Target, a bacterial putative pre-16S rRNA nuclease: MRILGMDYGRRRLGFAVSDETALIARPLPTYRRSHAPATDLAHVARLTRSLDIHAVVIGLPLHMNGSKGEMAQEVEAFAARLKSEISVPIHFWDERLSSHEAERVLLEGDVKRKDRKLLRDGLAATLILQGYLDHQRQQATPCEPPPADD

Starting design, an 85-residue minibinder: QPEEEEEEEEREEEERQDKLEFIIMRLIFRREIRKFLEEYRRAAKSGNKSHLKIPLPEFIHAFRYFLKLFLEIALRRLRRRREAQ

Co-folded model of the target and the binder:
Amino acid sequence: MRILGMDYGRRRLGFAVSDETALIARPLPTYRRSHAPATDLAHVARLTRSLDIHAVVIGLPLHMNGSKGEMAQEVEAFAARLKSEISVPIHFWDERLSSHEAERVLLEGDVKRKDRKLLRDGLAATLILQGYLDHQRQQATPCEPPPADD
Amino acid sequence: QPEEEEEEEEREEEERQDKLEFIIMRLIFRREIRKFLEEYRRAAKSGNKSHLKIPLPEFIHAFRYFLKLFLEIALRRLRRRREAQ
């Protein structure tokens, strides 16, 4: 059950994908957006098919008080159009939940200053997806021994 | 000449992408291992190992998968550097 993560941007779409058991996220190459929205949607749909994706998680850039700005509205509009192009559910992930994590990850990783901006862009989709995966695991029923049914 | 510049630019972009992926995967994977080990230790102390949210075999499978990908990127970067000599 692979899950695709997406970081929506006006110029680029960032991507990440999970392992087949939906435990750990890894980055995929960033997509440079075209002037034709239909081309961008087709690219995402192609990824969902080629990677055998079971769900898509899109970062939702809320204001710190939880309100939706212009970018969050753009994300929702894009997702609404994407929903007609794919056969799997789309979930949103609140980017406020991972914003400090991204900065902490970069500082702890001993990343050269010249690489930090590019790593932030590449980390965004991966951290969005990993946050979603971690949340799903915390809500899952713990693994139980097989029932001793008669 | 322009062809040589295009090939060099493509090689530099591939290395940059591989470097970014390598760093990101290292950082994410280290964090996930730490989280799992903490969960496992807590389960062991409480005696509820059968109640791990991630079964140990599934985690080991994901670990091997990530290690394979991580090594593939590292080897690709090494080959590229040797070919540039």

The site combined the target's strand and loop segment from Asp19 to Pro29 with a helical surface that included Leu119, Leu123, Thr126 and Leu127. Charged target residues such as Glu101, Asp134 and Arg137 bordered it. The binder's first helix lay across this surface, while its second reached the target's Leu23 and Ile24.

All structures and outcomes were computed rather than measured, with each effect judged by comparing how the predicted interfaces scored. Each variant added binder substitutions to the baseline, the best design up to that point.

## Variant 1: L20A, K53R

The binder's Leu20 had rested against target Leu118 and Leu119, while Lys53 had contacted target Arg137 and Gln138, hydrogen bonding to the latter's backbone. The pair was computed to be favorable and became the baseline. Ala20 retained only Leu118, and Arg53 kept both neighbors, with a backbone hydrogen bond now to Arg137. That bond may have helped, but neither substitution was tested alone.

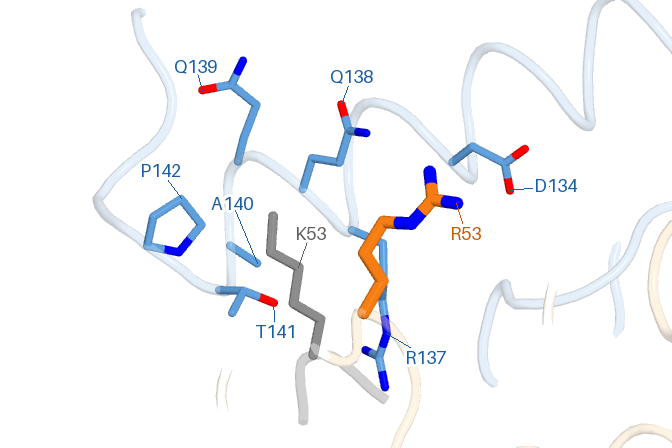
K53R near target Arg137 and Gln138, with the old side chain gray, the new one orange and target residues blue. Each close-up shows one of several predicted models, with close polar atoms joined by dashes; the discussion ignores those that don't recur across predictions.

## Variant 2: R53E, F63Y

Binder Arg53 had engaged target Arg137 and Gln138, whereas Phe63 had only grazed target Ile24. This variant was inferior by the score and was dropped. Glu53 hydrogen bonded to Gln138 but lost Arg137, and Tyr63 found no stable partner. Losing the hold on Arg137 was one plausible cost.

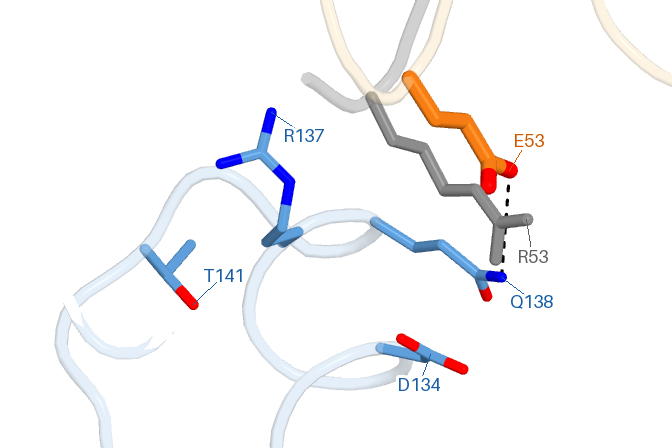
R53E beside target Arg137 and Gln138.

## Variant 3: E21D, I24L

Binder Glu21 had formed a salt bridge with target Arg26 and touched Pro27. The binder's Ile24 had sat among target Pro27, Leu119, Gly122 and Leu123. The substitutions were computed to be unfavorable and were not kept. The shorter Asp21 lost the bridge and scarcely reached Pro27, while Leu24 kept the same neighbors. Either reduced reach or altered side-chain branching could have been responsible.

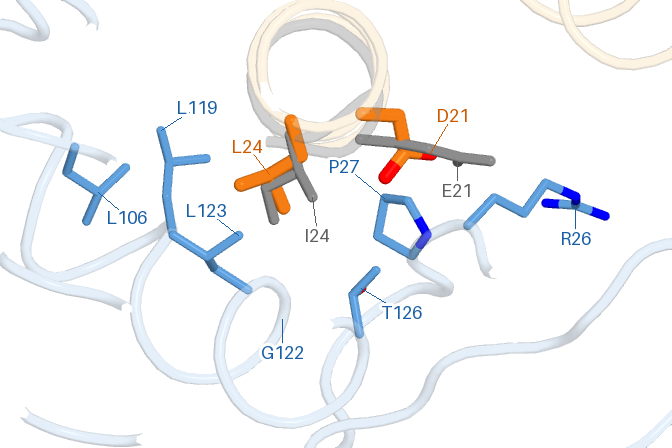
I24L and E21D with target Arg26, Pro27, Leu119 and Leu123.

## Variant 4: A20V, L27M

The binder's Ala20 had touched target Leu118, and Leu27 had met target Val105, Gly109 and Val111. The score was essentially unchanged, so the baseline stood. Val20 added target Leu119, whereas Met27 retained only Val105. A small gain in hydrophobic packing may have offset a small loss.

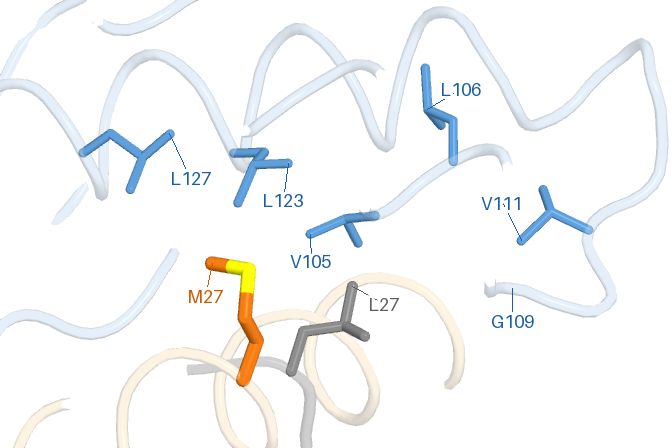
L27M near target Val105, Gly109 and Val111.

## Variant 5: A20G, M25F

Binder Ala20 and Met25 had leaned on target Leu118 and Pro27, respectively. By the score, the variant was far inferior, and it was discarded. Gly20 merely brushed target Leu119. Phe25 lay against target Arg26 and Pro27, and binder Glu21 lost its salt bridge. Glycine may have destabilized the helix, or the ring may have crowded the target strand.

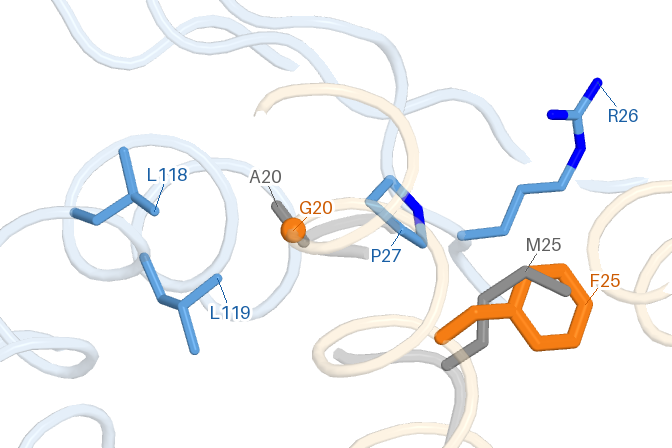
M25F and A20G with target Arg26, Pro27, Leu118 and Leu119.

## Variant 6: I54F, F66V

On the binder's second helix, Ile54 had contacted target Leu23, and Phe66 target Ile24. The computed effect was neutral, and neither substitution was retained. Phe54 had no lasting contact, and Val66 hardly reached its partner. New hydrogen bonds from binder His61 to target Asp19 and Thr21 may have compensated.

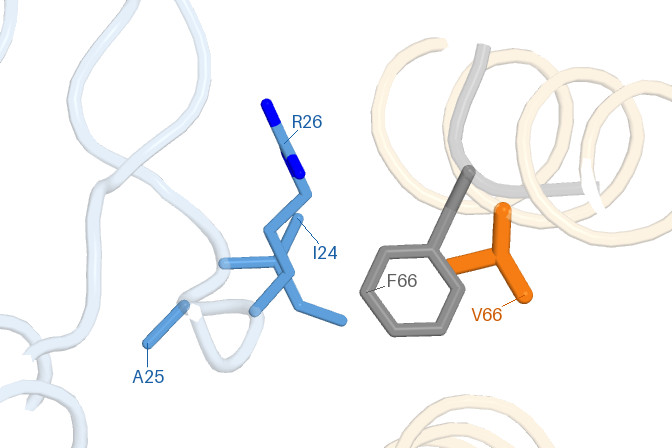
F66V opposite target Ile24, Ala25 and Arg26.

## Variant 7: A20L, E21Q

Binder Ala20 had met target Leu118, and Glu21 had engaged target Arg26 and Pro27. The variant scored about level with the baseline, which stayed. Leu20 regained target Leu119, while Gln21 lay against target Pro27 and Leu28 without a salt bridge. The bridge therefore appeared dispensable, at least with extra packing available.

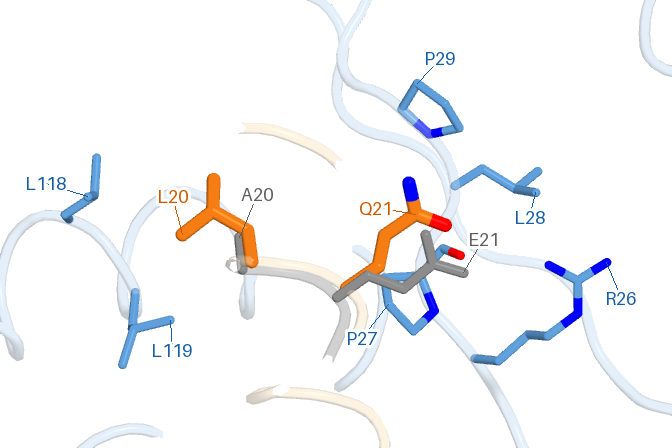
E21Q and A20L near target Arg26, Pro27, Leu28 and Leu119.

## Variant 8: K19I, I28Q

The binder's Lys19 had paired with target Asp115, and Ile28 had covered target Thr126 and Leu127. The result was computed to be strongly unfavorable and was set aside. Ile19 made no steady contact. Gln28 kept Thr126 and hydrogen bonded to target Gln130, but left Leu127. A polar amide probably replaced hydrophobic packing poorly, though the lost charge pair could also have mattered.

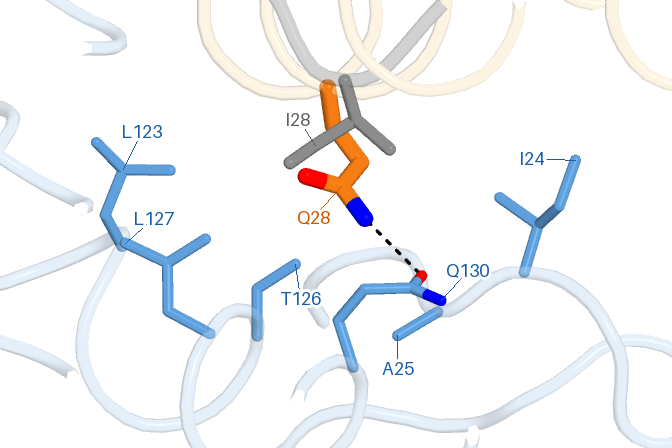
I28Q among target Thr126, Leu127 and Gln130.

## Variant 9: Q17L, I24W

Binder Gln17 had touched target Pro29, and binder Ile24 had occupied the patch around target Gly122 and Leu123. No clear difference was computed, and the baseline held. The binder shifted, bringing Leu17 to Gly122. Trp24 hydrogen bonded to the backbone of target Ala25 and lay along Leu123, Thr126, Leu127 and Gln130. Repositioning apparently accommodated the large ring at the expense of other contacts.

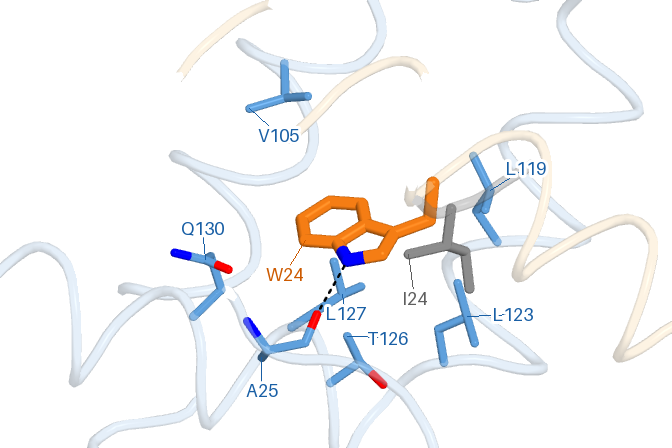
I24W with target Ala25, Leu123, Thr126 and Leu127.

## Variant 10: I28F, R53I

Binder Ile28 had rested on target Thr126 and Leu127, and Arg53 on target Arg137 and Gln138. The score placed this variant as inferior, so it was dropped. Phe28 added target Gln130, while Ile53 kept only packing against Arg137. Binder Lys19 and Glu21 also lost their salt bridges. The rigid ring may have disturbed the helix's fit, or position 53 may have lost useful contacts.

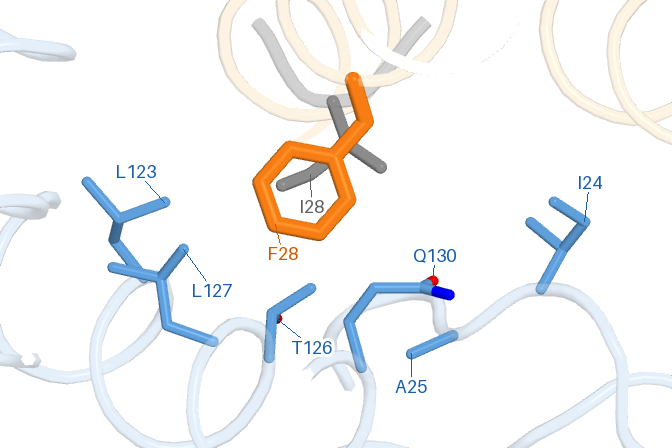
I28F against target Thr126, Leu127 and Gln130.

## Variant 11: K19Q, E21S

The binder's Lys19 and Glu21 had formed salt bridges with target Asp115 and Arg26. Replacing both was computed to be neutral, leaving the baseline in place. Gln19 had no stable partner, and Ser21 only skimmed target Pro27. The bridges seemed to contribute little, which pointed to I28Q as the likelier liability in variant 8.

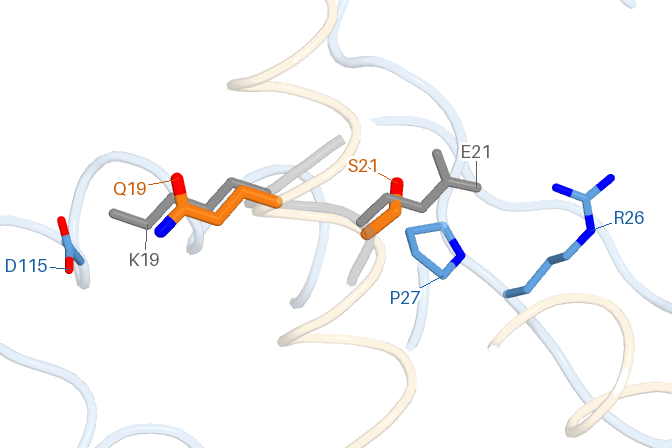
E21S and K19Q with target Arg26, Pro27 and Asp115.

## Variant 12: I28M, I54R

Binder Ile28 had contacted target Thr126 and Leu127, and Ile54 target Leu23. This variant was superior by the score, and both substitutions joined L20A and K53R in the baseline. In a shifted pose, Met28 kept its neighbors and added target Gln130. Arg54 hydrogen bonded to target Thr141 and the Arg137 backbone, and binder Arg31 gained a salt bridge to target Asp134. Flexible hydrophobic packing and the new polar contacts could each have contributed.

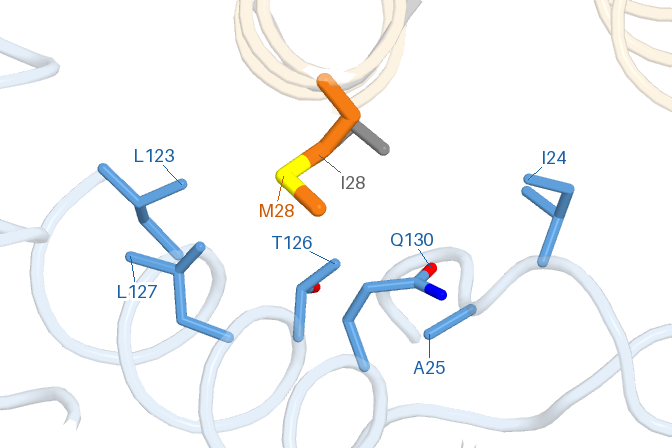
I28M beside target Thr126, Leu127 and Gln130.

## Variant 13: Q17N, S50R

The binder's Gln17 had touched target Pro29, while Ser50 had lacked a regular partner. The score hardly moved from the new baseline, which was kept. Asn17 still reached Pro29, and Arg50 remained unengaged, so the interface presumably felt little difference.

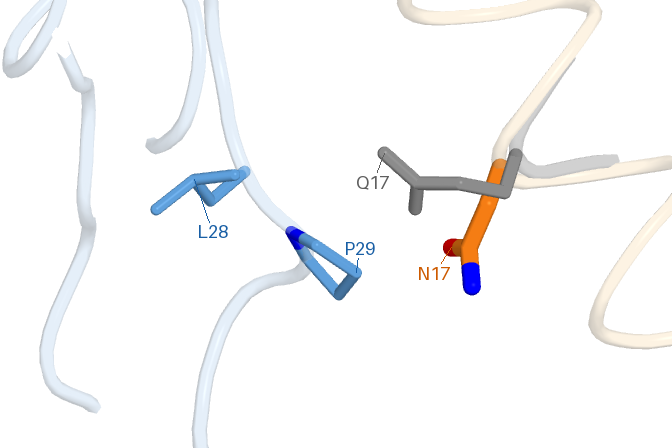
Q17N next to target Leu28 and Pro29.

## Variant 14: E21L, M28T

Binder Glu21 had engaged target Arg26 and Pro27, and Met28 had spanned target Thr126, Leu127 and Gln130. The pair was computed to be highly unfavorable and was rejected. The binder moved, with Leu21 lying along target Pro27, Leu28 and Pro29, and Thr28 reaching only Thr126. Since the Glu21 bridge had been expendable before, the short, polar threonine was the more likely cause.

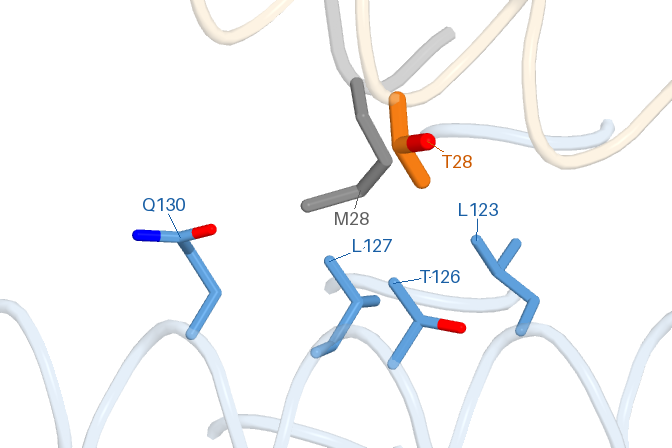
M28T with target Leu123, Thr126, Leu127 and Gln130.

## Variant 15: I24S, H61V

The binder's Ile24 had nestled among target Pro27, Leu119, Gly122, Leu123 and Thr126. Its His61 had hydrogen bonded to target Asp19 and Thr21 and touched Leu23. Far inferior by the score, this variant was not carried forward. Ser24 only grazed Leu119 and Leu123, and Val61 kept Leu23 without either hydrogen bond. Uncovering the hydrophobic patch was probably costly, but that effect could not be separated from the lost bonds.

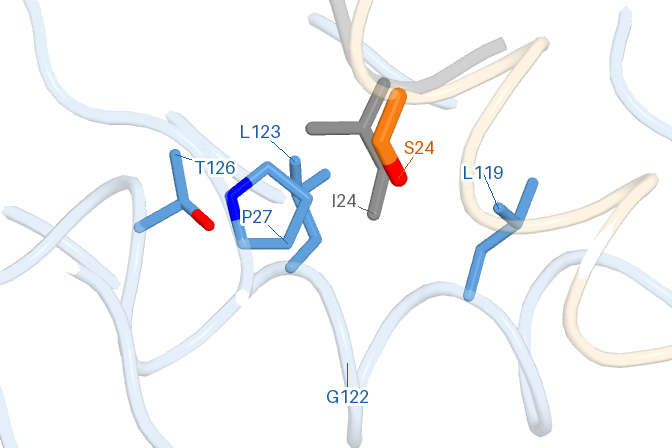
I24S amid target Pro27, Leu119, Gly122, Leu123 and Thr126.

## Variant 16: R31Y, R34Y

Binder Arg31 had formed salt bridges with target Glu101 and Asp134, and Arg34 with target Glu108. The computed outcome was about even, and the baseline remained. Tyr31 rested against Glu101, while Tyr34 made only glancing contact with target Arg104. The lost bridges may have been worth little because water competes for charged groups at an interface's edge.

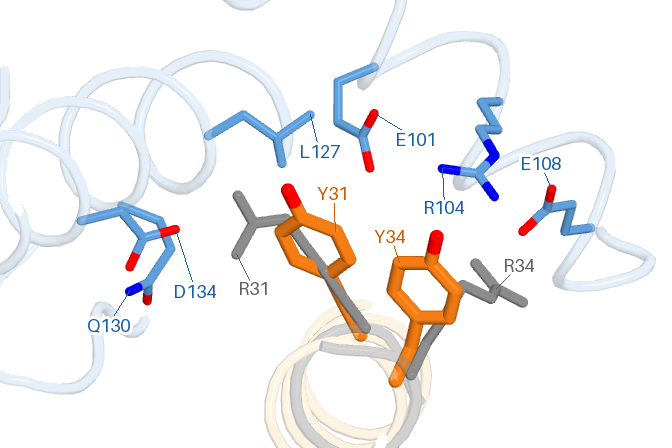
R31Y and R34Y near target Glu101, Arg104, Glu108 and Asp134.

## Variant 17: E21K, E58F

Binder Glu21 had paired with target Arg26 beside Pro27, and Glu58 with target Arg137 beside Leu23. A strongly unfavorable effect was computed, and the variant was discarded. Both bridges disappeared, with Lys21 touching target Pro27 and Pro29, and Phe58 touching target Leu23, Ile24 and Arg137. A positive charge near Arg26 may have been repulsive in a way that neutral replacements were not, although Phe58 could have shared the blame.

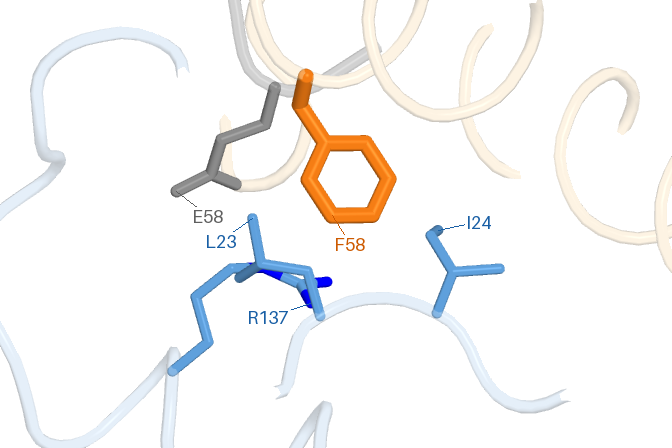
E58F with target Leu23, Ile24 and Arg137.

## Variant 18: E21I, E58D

The same binder glutamates, which had bridged to target Arg26 and Arg137, became isoleucine and aspartate. The variant was comparable by the score and did not replace the baseline. Ile21 lay along target Pro27, Leu28 and Pro29, while Asp58 preserved the Arg137 bridge. This tolerance of a hydrophobic residue at position 21 strengthened the case against M28T in variant 14.

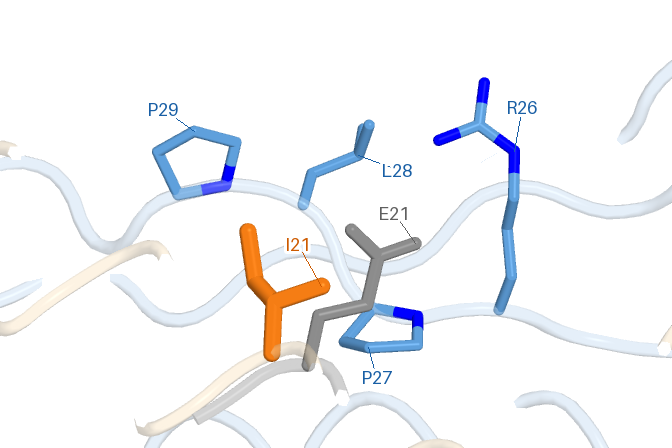
E21I alongside target Arg26, Pro27, Leu28 and Pro29.

## Variant 19: K35Y, E58Y

Binder Lys35 had paired with target Asp134, and Glu58 had engaged target Arg137 and Leu23. The substitutions were computed to make little difference and were not adopted. Tyr35 barely reached target Glu101, and Tyr58 lay against target Leu23, Ile24 and Arg137. An aromatic residue thus seemed acceptable at position 58, suggesting that E21K had been the main problem in variant 17.

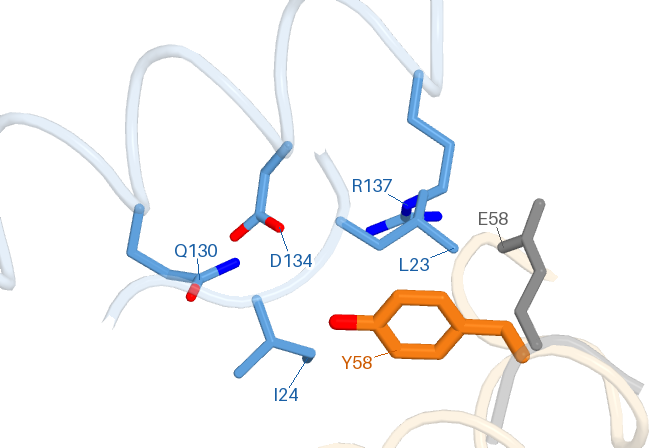
E58Y beside target Leu23, Ile24 and Arg137.

## The resulting design and what the target favored

The best design was variant 12, carrying L20A, I28M, K53R and I54R: QPEEEEEEEEREEEERQDKAEFIIMRLMFRREIRKFLEEYRRAAKSGNKSHLRRPLPEFIHAFRYFLKLFLEIALRRLRRRREAQ

It was far superior to the start by the score, and its interface was predicted with confidence.

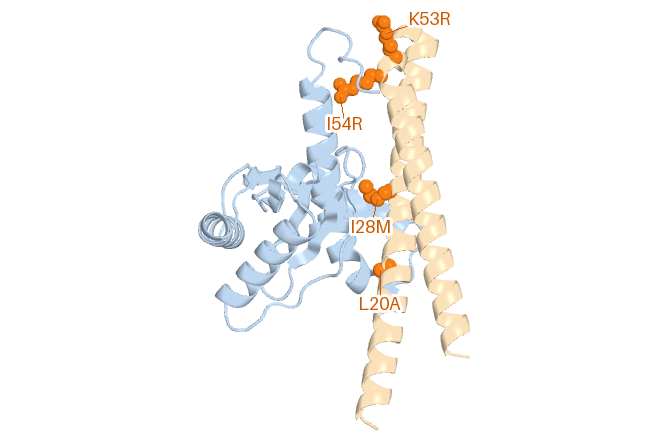
The whole final complex, with the target pale blue, the binder pale orange and side chains that differ from the start as orange spheres.

Because substitutions came in pairs, preferences at single positions remained inferences. The predictions favored a hydrophobic core at binder positions 24 and 28. Isoleucine suited position 24, between target Pro27 and the helix bearing Leu119 and Leu123, although tryptophan was tolerated. Flexible methionine suited position 28, across target Thr126, Leu127 and Gln130. Every variant with a polar residue at either position was far inferior.

On the binder's second helix, the predictions favored arginines at 53 and 54, with the latter bonding to the target's Arg137 backbone and Thr141. The best design also kept binder His61 as a hydrogen-bonding partner for target Asp19 and Thr21. Salt bridges from binder positions 19, 21, 31, 34, 35 and 58 each appeared replaceable. Besides a polar core, the predictions argued against lysine at 21 near target Arg26, and against combining glycine at 20 with phenylalanine at 25.